The target is a carboxymuconolactone decarboxylase family protein from Burkholderiales.

Target sequence: MSLRIGETAGRPYRIAETDMTPAQADLVNRIRTGPRKDLPVNMEIWLHSPEFAEVANRFAEYVGHLAPMTRRVKEITILVVAAYWNSAFEWFWHERLGSELGLTSEQLATLKTRQFTRFDNEIEQAAYDLAVGLMEKRNVDDELHRRAVRVLGHQGVSDLVGLIGLYTMVAFSLDFYRVPVPD

Starting minibinder sequence: STPADRLWAFLIRELKRLEGISKKLQDQLKAEIAADGDDNSPRAKKLQAKIAVLRKKKIKVIDALHPV

Modelled complex:
């Protein structure tokens, strides 16, 4: 059974190959022959704007693969974003990755309900606290600012902000098209 | 359906299969720990090792799906 999600939700986002402009087809080919190997749902959506998709693809490659954040830090941050925007599709996949990377059932539950979540790792706690401070509280007080810079560094802060922004763009795109969670 | 659609469907089924096996092993581990009061016994360690292998496999399947 095919689970190409845009085909079932009533808000189609997939561009049929026969409907692609040369620019769209060229970008798809370059993505498929590059390190990503295929397009995630958000890139299929963004392909409607091929110049935006080009830039967004490079952005996603950096935050997804090149930034020096650990995989756990990335997943914790993505889960904060997904919970905040109530993005069921993002949550479904990234909860599973987080669980397999060792996030506990208790941590996943408090992340899901947007309650305080404790991490034993200082870097993970700082990233989580900063993401919540930016997204929910809309206030990064002086203590959190100093701790985030000390623990993550200025590059780490910028990379984390980039990750939050990227996955907010993903959440909005999925919501606009009502992309369904897989069976 | 396209070859890509068939691959996606295969990977989803594989993920569900691995999740089922992992759940059974986790239930066995919970029962072993409850019976022994010891999460460090040889039987518990063997189950933990099998679970760890499945975790790596599940991550690889999710990465291959590349849904977002």
């Amino acid at each position: 059974m095919s689970l190409r999600i845009g085909e079932t939700a009533g808000r189609p986002y997939r561009i049929a190959e026969t409907d692609m402009t040369p620019a769209q087809a060229d970008l798809v080919n370059r993505i498929r022959t590059g390190p990503r190997k295929d397009l995630p749902v958000n890139m299929e959506i963004w392909l409607h704007s091929p110049e935006f998709a080009e830039v967004a693809n490079r952005f996603a490659e950096y935050v997804g693969h090149l930034a020096p954040m650990t995989r756990r830090v990335k997943e914790i941050t993505i889960l904060v974003v997904a919970a905040y925007w109530n993005s069921a599709f993002e949550w479904f996949w990234h909860e599973r990755l987080g669980s397999e990377l060792g996030l506990t059932s208790e941590q996943l539950a408090t992340l899901k309900t947007r309650q305080f979540t404790r991490f034993d790792n200082e870097i993970e706690q700082a990233a989580y606290d900063l993401a919540v401070g930016l997204m929910e509280k809309r206030n990064v007080d002086d203590e959190l600012h100093r701790r985030a810079v000390r623990v993550l560094g200025h590059q780490g802060v910028s990379d984390l902000v980039g990750l939050i922004g990227l996955y907010t763009m993903v959440a909005f795109s999925l919501d606009f098209y009502r992309v369904p969670v897989p069976d | 359906s396209t070859p890509a659609d068939r691959l996606w469907a295969f990977l989803i089924r594989e993920l569900k299969r691995l999740e089922g096996i992992s759940k059974k092993l986790q239930d066995q581990l919970k029962a072993e720990i409850a019976a022994d009061g010891d999460d460090n016994s040889p039987r518990a360690k063997k189950l933990q090792a099998k679970i760890a292998v499945l975790r790596k496999k599940k991550i690889k399947v999710i990465d291959a799906l590349h849904p977002v």

Every structure and binding outcome here is predicted rather than measured.

Binder loop residue P67 rests against target F89 and W93 and shares a backbone hydrogen bond with V41. How would you categorise P67Y: affinity-enhancing, reducing or neutral? It is predicted to be affinity-reducing, so the starting design remains the current lead. Tyrosine keeps only the F89 contact, suggesting that proline's rigid ring helps position the loop.

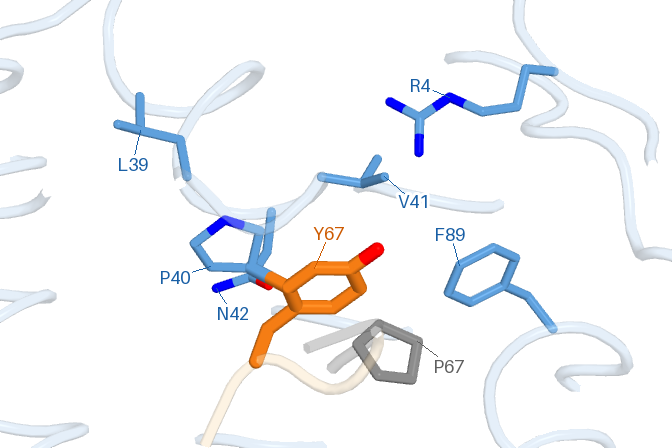
P67Y near target F89 and V41, with the old side chain gray, the new one orange and target residues blue. These views use one predicted model apiece and draw its polar contacts as dashes; the discussion ignores those that don't recur across predictions.

K58, in the binder's second helix, lies against target E100 and forms a salt bridge with it. If the current lead acquires K58I, which way does binding move? Upward, the prediction says, and the swap is kept. Isoleucine still touches E100, while binder R55 takes over the salt bridge and binder I59 gains contact with target L97. The helix seems to gain packing without sacrificing a charge pair.

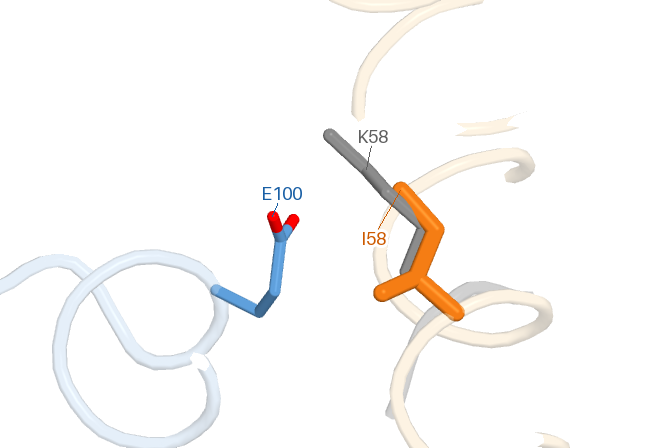
K58I beside target E100.

Binder I58 now sits against target E100. Is binding preserved, improved or reduced following I58R? Predicted binding is greatly reduced, and I58 stays. No reliable bound arrangement emerges, so contacts cannot explain the loss. With both lysine and arginine trailing isoleucine, this position may prefer a compact nonpolar side chain.

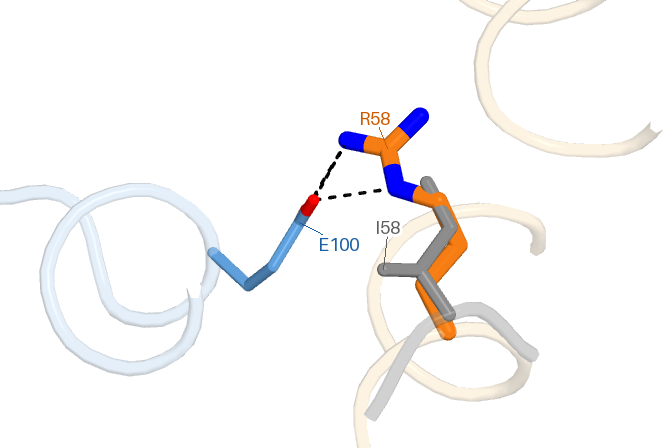
I58R beside target E100.

K16, in the binder's first helix, hydrogen-bonds to the backbone of target D183. Can you tell whether K16L compromises binding? Yes, modelled binding is severely compromised, and the swap is dropped. The binder sits differently, with leucine against target L101. Leucine's side chain cannot donate a hydrogen bond, so a link that orients the helix may be lost.

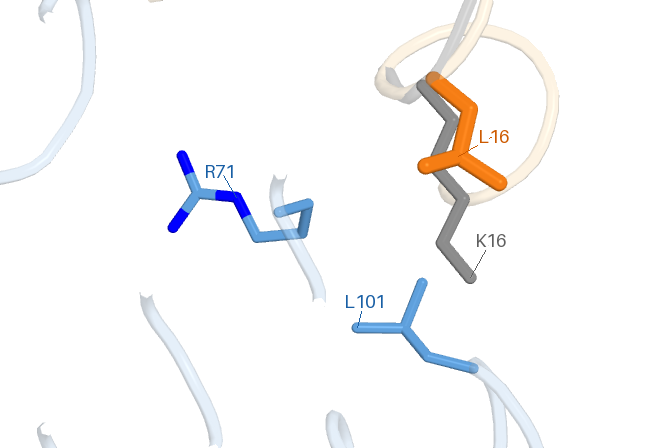
K16L overlaid near target R71 and L101.

Binder L15, also in the first helix, leans on target W93. Does L15E count as affinity-enhancing, reducing or neutral? It is computed to be strongly affinity-reducing, so L15 stays. The variant cannot be placed with confidence. A likely reason is the cost of stripping water from a charged group to set it against tryptophan's ring.

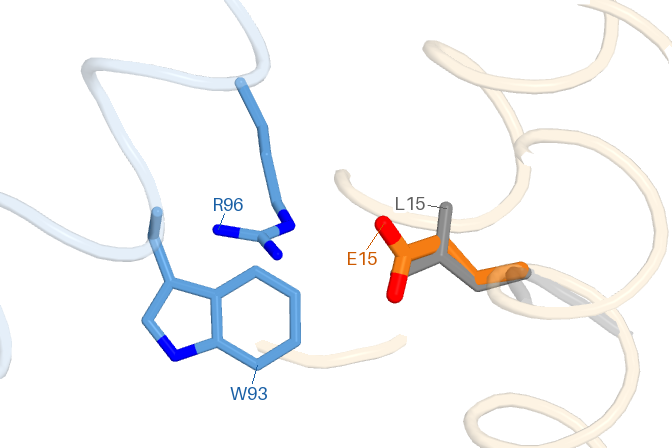
L15E overlaid on the earlier pose near target W93 and R96.

Early in the first helix, binder D5 only grazes target R4. Suppose the current lead takes on D5L: where does binding go? Probably nowhere; the prediction stays about flat, and D5 remains. Leucine makes fuller contact with R4, but binder I12 loses target W93, and the two changes may cancel.

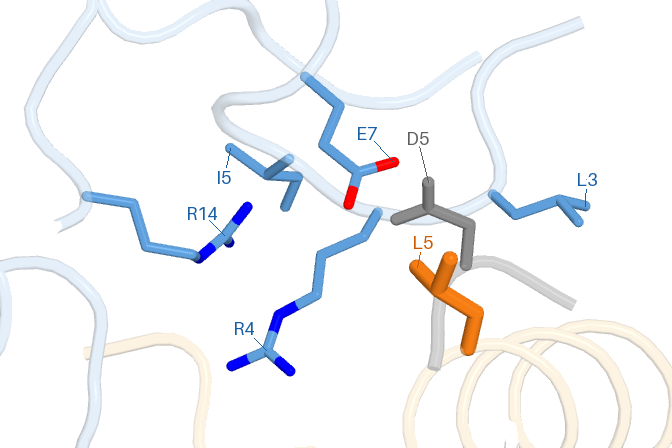
D5L near target R4, E7 and R14.

At the end of the second helix, binder L65 touches target W93. Does L65Y leave binding preserved, improved or reduced? It is roughly preserved in the model, and the current lead stands. Tyrosine meets target K37 instead, while binder V68 picks up target W93 and binder I62 loses target R96. This step appears to trade contacts of similar worth.

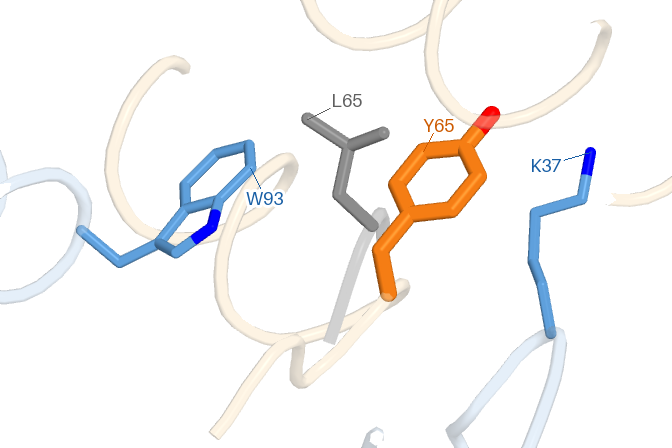
L65Y with target K37 and W93.

Binder H66, in the terminal loop, rests on target R36. Does H66W compromise binding? Yes, it is expected to weaken it, and histidine stays. Tryptophan contacts target I31 and P40 in place of R36. The larger ring may need a different berth, one that suits the loop less well.

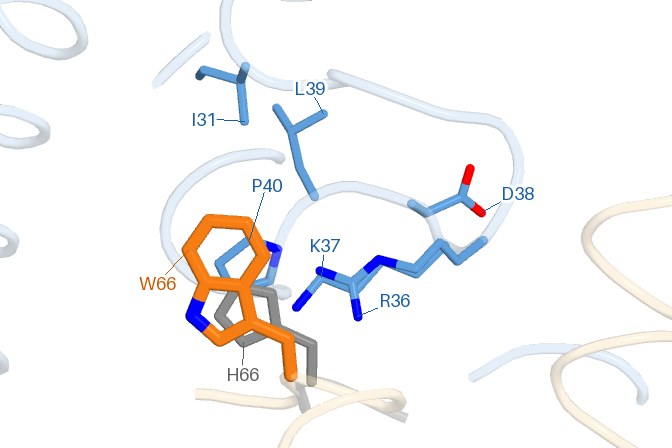
H66W among target I31, R36 and P40.

With binder H66 still against target R36, which category fits H66L: affinity-enhancing, reducing or neutral? Affinity-reducing, by prediction, so it is set aside. Leucine reaches target W93, H94 and L97, and binder V68 exchanges target F89 for Y167. The added nonpolar contact apparently fails to replace what histidine's shape or polarity offers.

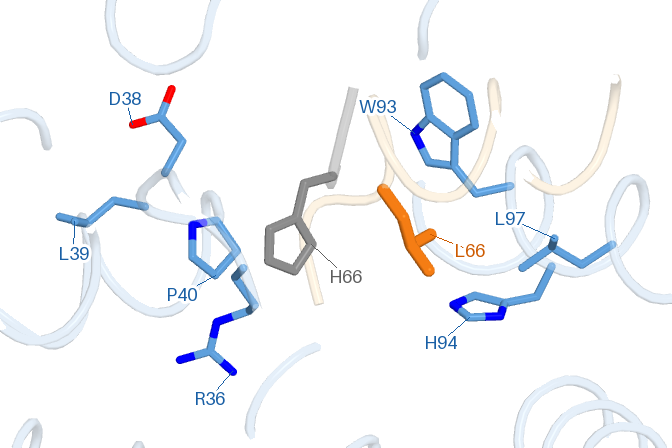
H66L near target R36, W93, H94 and L97.

The binder's C-terminal residue, V68, nestles among target F89, V170 and L174. Were the current lead to acquire V68Q, which direction would binding move? Upward in the model, and the swap carries forward. The binder shifts, and glutamine lies against target Y167, hydrogen-bonds to it and makes a backbone hydrogen bond with target H65. Binder H66 gains target F89 and W93, plus a hydrogen bond to H94. These gains plausibly outweigh binder I12 and P67 both leaving target W93.

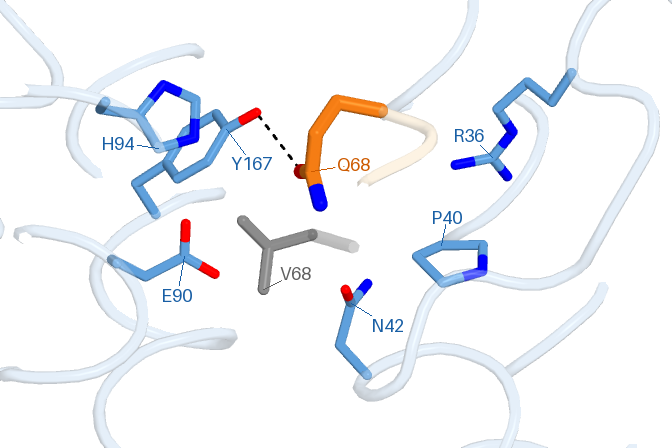
V68Q overlaid near target E90, H94 and Y167.

Binder D5 now just brushes target S2 and R4. After D5V, is binding preserved, improved or reduced? Predicted binding is essentially preserved, and the swap is not adopted. Valine finds no lasting partner, binder W8 loses target L3, and binder Q68 gains a backbone hydrogen bond with target R36. Together with D5L, this suggests that position 5 contributes little.

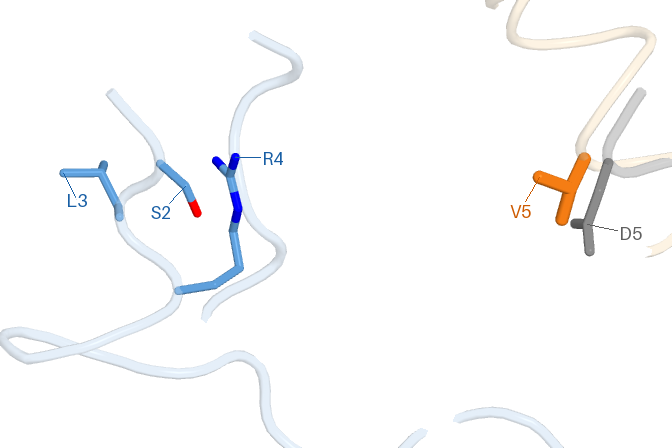
D5V near target S2, L3 and R4.

In the current lead, binder H66 touches target F89, W93 and H94 and hydrogen-bonds to E90 and H94. Would you say H66F compromises binding? Yes, computed binding falls sharply, so H66 remains. Phenylalanine touches the same three rings but makes neither hydrogen bond, which points to histidine's ring nitrogens as the important feature.

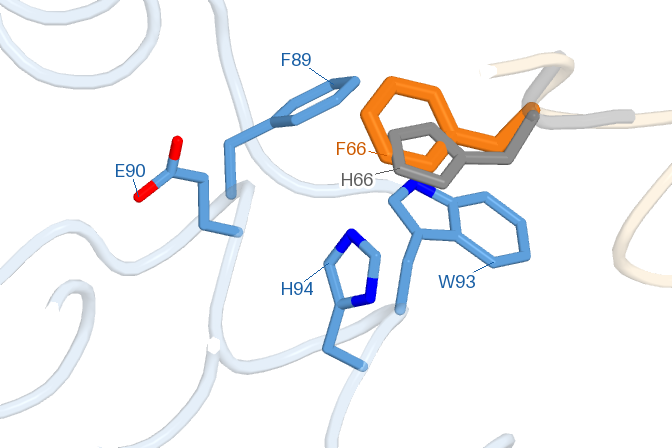
H66F among target F89, E90, W93 and H94.

Binder Q68 contacts and hydrogen-bonds to target Y167, and has a backbone hydrogen bond with target H65. Is Q68T affinity-enhancing, reducing or neutral? It is predicted to be about neutral, and Q68 stays. Threonine lies against target F89 and V170 and hydrogen-bonds to H94, while binder W8 loses target L3. The site seems to accept more than one way of combining packing with a hydrogen bond.

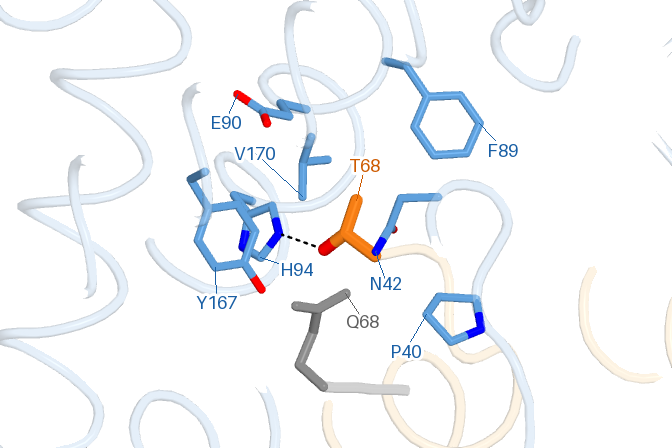
Q68T overlaid near target F89, H94, Y167 and V170.

On the second helix, binder R55 runs alongside target E100 and forms a salt bridge with it. If the current lead receives R55E, which way does binding go? Steeply downward, according to the model, and the swap is discarded. No dependable placement emerges. Repulsion between the new glutamate and E100 is a likely cause.

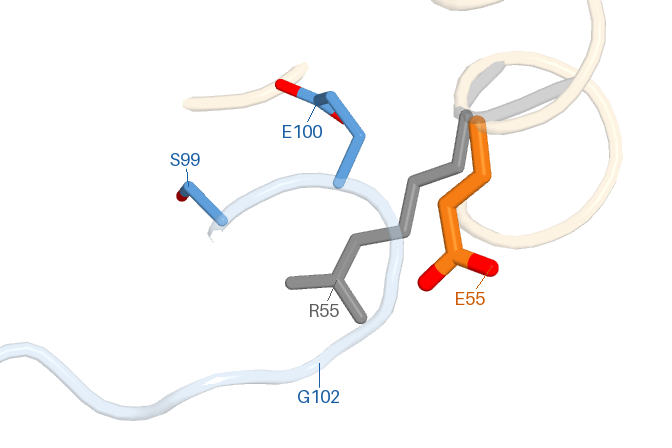
R55E overlaid on the earlier pose near target S99, E100 and G102.

Binder P67 now sits against target D38 and P40. Is binding preserved, improved or reduced with P67R? It is heavily reduced in the prediction, so proline stays. The complex is too uncertain for its contacts to be read. Arginine could in principle pair with D38, but losing proline's restraint on the loop may matter more.

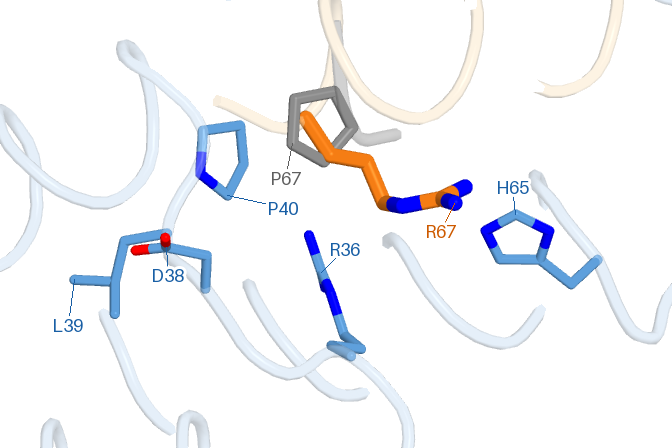
P67R near target R36, D38 and P40.

Starting from the same contacts with target D38 and P40, does the binder swap P67L compromise binding? Yes, predicted binding suffers badly, and the current lead is unchanged. Leucine retains only P40. Binder W8 also loses target L3, binder H66 loses target F89, and binder Q68 loses its hydrogen bond to target Y167. Such scattered losses fit the idea that proline holds the loop in shape for its neighbours.

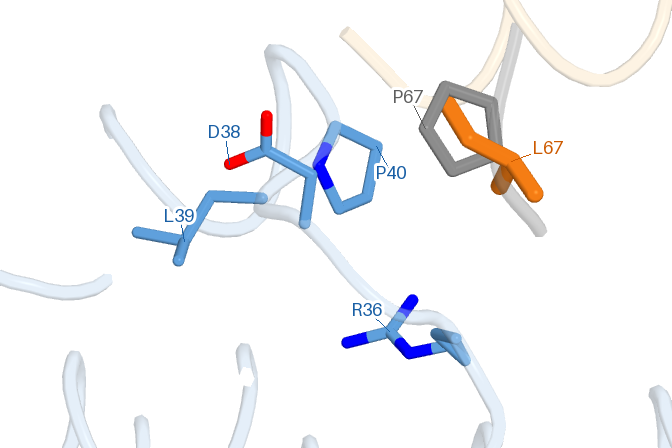
P67L near target D38, L39 and P40.

Binder I59, on the second helix, fits against target L97, E100 and L101. How would you class I59Y: affinity-enhancing, reducing or neutral? Strongly affinity-reducing, as modelled, so I59 is retained. There is no trustworthy bound structure to inspect, but tyrosine is probably too bulky for a spot that suits isoleucine.

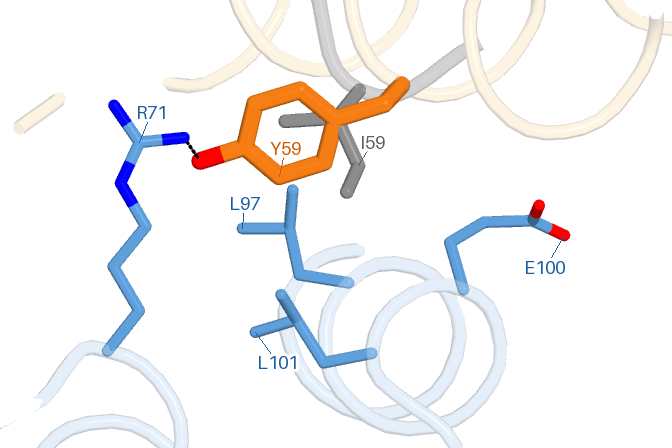
I59Y among target R71, L97, E100 and L101.

Binder R55 still touches target E100 and pairs with its charge. Should the current lead acquire R55S, where would binding move? Upward, by prediction, and the swap is kept. Serine touches E100 and hydrogen-bonds to it. Binder Q68 gains a backbone hydrogen bond with target R36, and binder E19 no longer sits near the like charge of target E100. A small neutral donor may let the binder settle better, without the repulsion expected from glutamate.

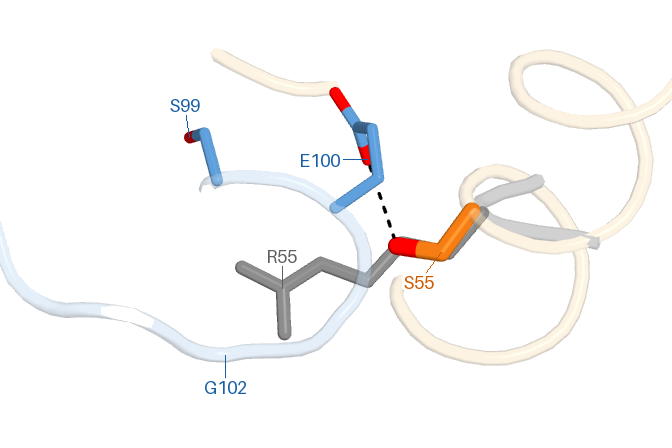
R55S beside target S99, E100 and G102.

The best design overall carries R55S, K58I and V68Q. It is predicted to bind far better than the starting design, and its interface is modelled with confidence.

Final sequence: STPADRLWAFLIRELKRLEGISKKLQDQLKAEIAADGDDNSPRAKKLQAKIAVLSKKIIKVIDALHPQ

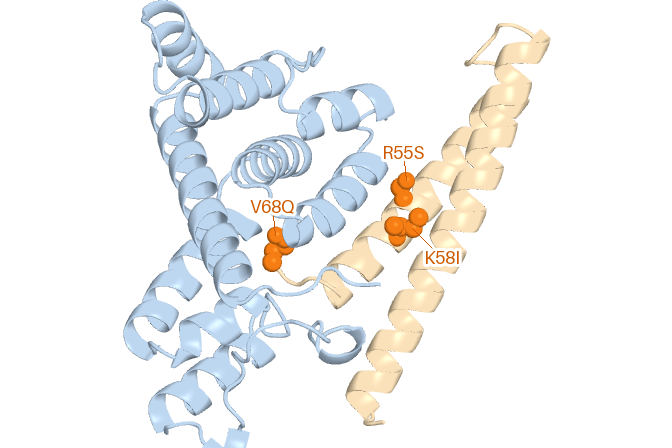
The whole final complex, with the target pale blue, the binder pale orange and the side chains of binder S55, I58 and Q68 as orange spheres.

The predictions favor a binder that covers target W93, L97 and L101 with nonpolar side chains. Binder W8, I62 and L65 gather around W93, and binder I59 meets both leucines. Beside target E100, they favor isoleucine at binder position 58 and a small hydrogen-bond donor at 55 over the positive residues that could pair with it. Salt bridges persist elsewhere, from binder E19 to target R96 and from binder D63 to target R71, though no step tests them.

In the binder's terminal loop, the predictions favor histidine at 66 for its hydrogen bonds to target E90 and H94, proline at 67, and a polar residue such as glutamine or threonine at 68. Binder positions 5 and 65 tolerate the swaps tried, with no clear gain. The changes to avoid in the binder, as modelled, are a negative charge at 15 or 55, leucine in place of K16, arginine at 58, a bulky ring at 59, a hydrophobic substitute for H66 and the loss of P67.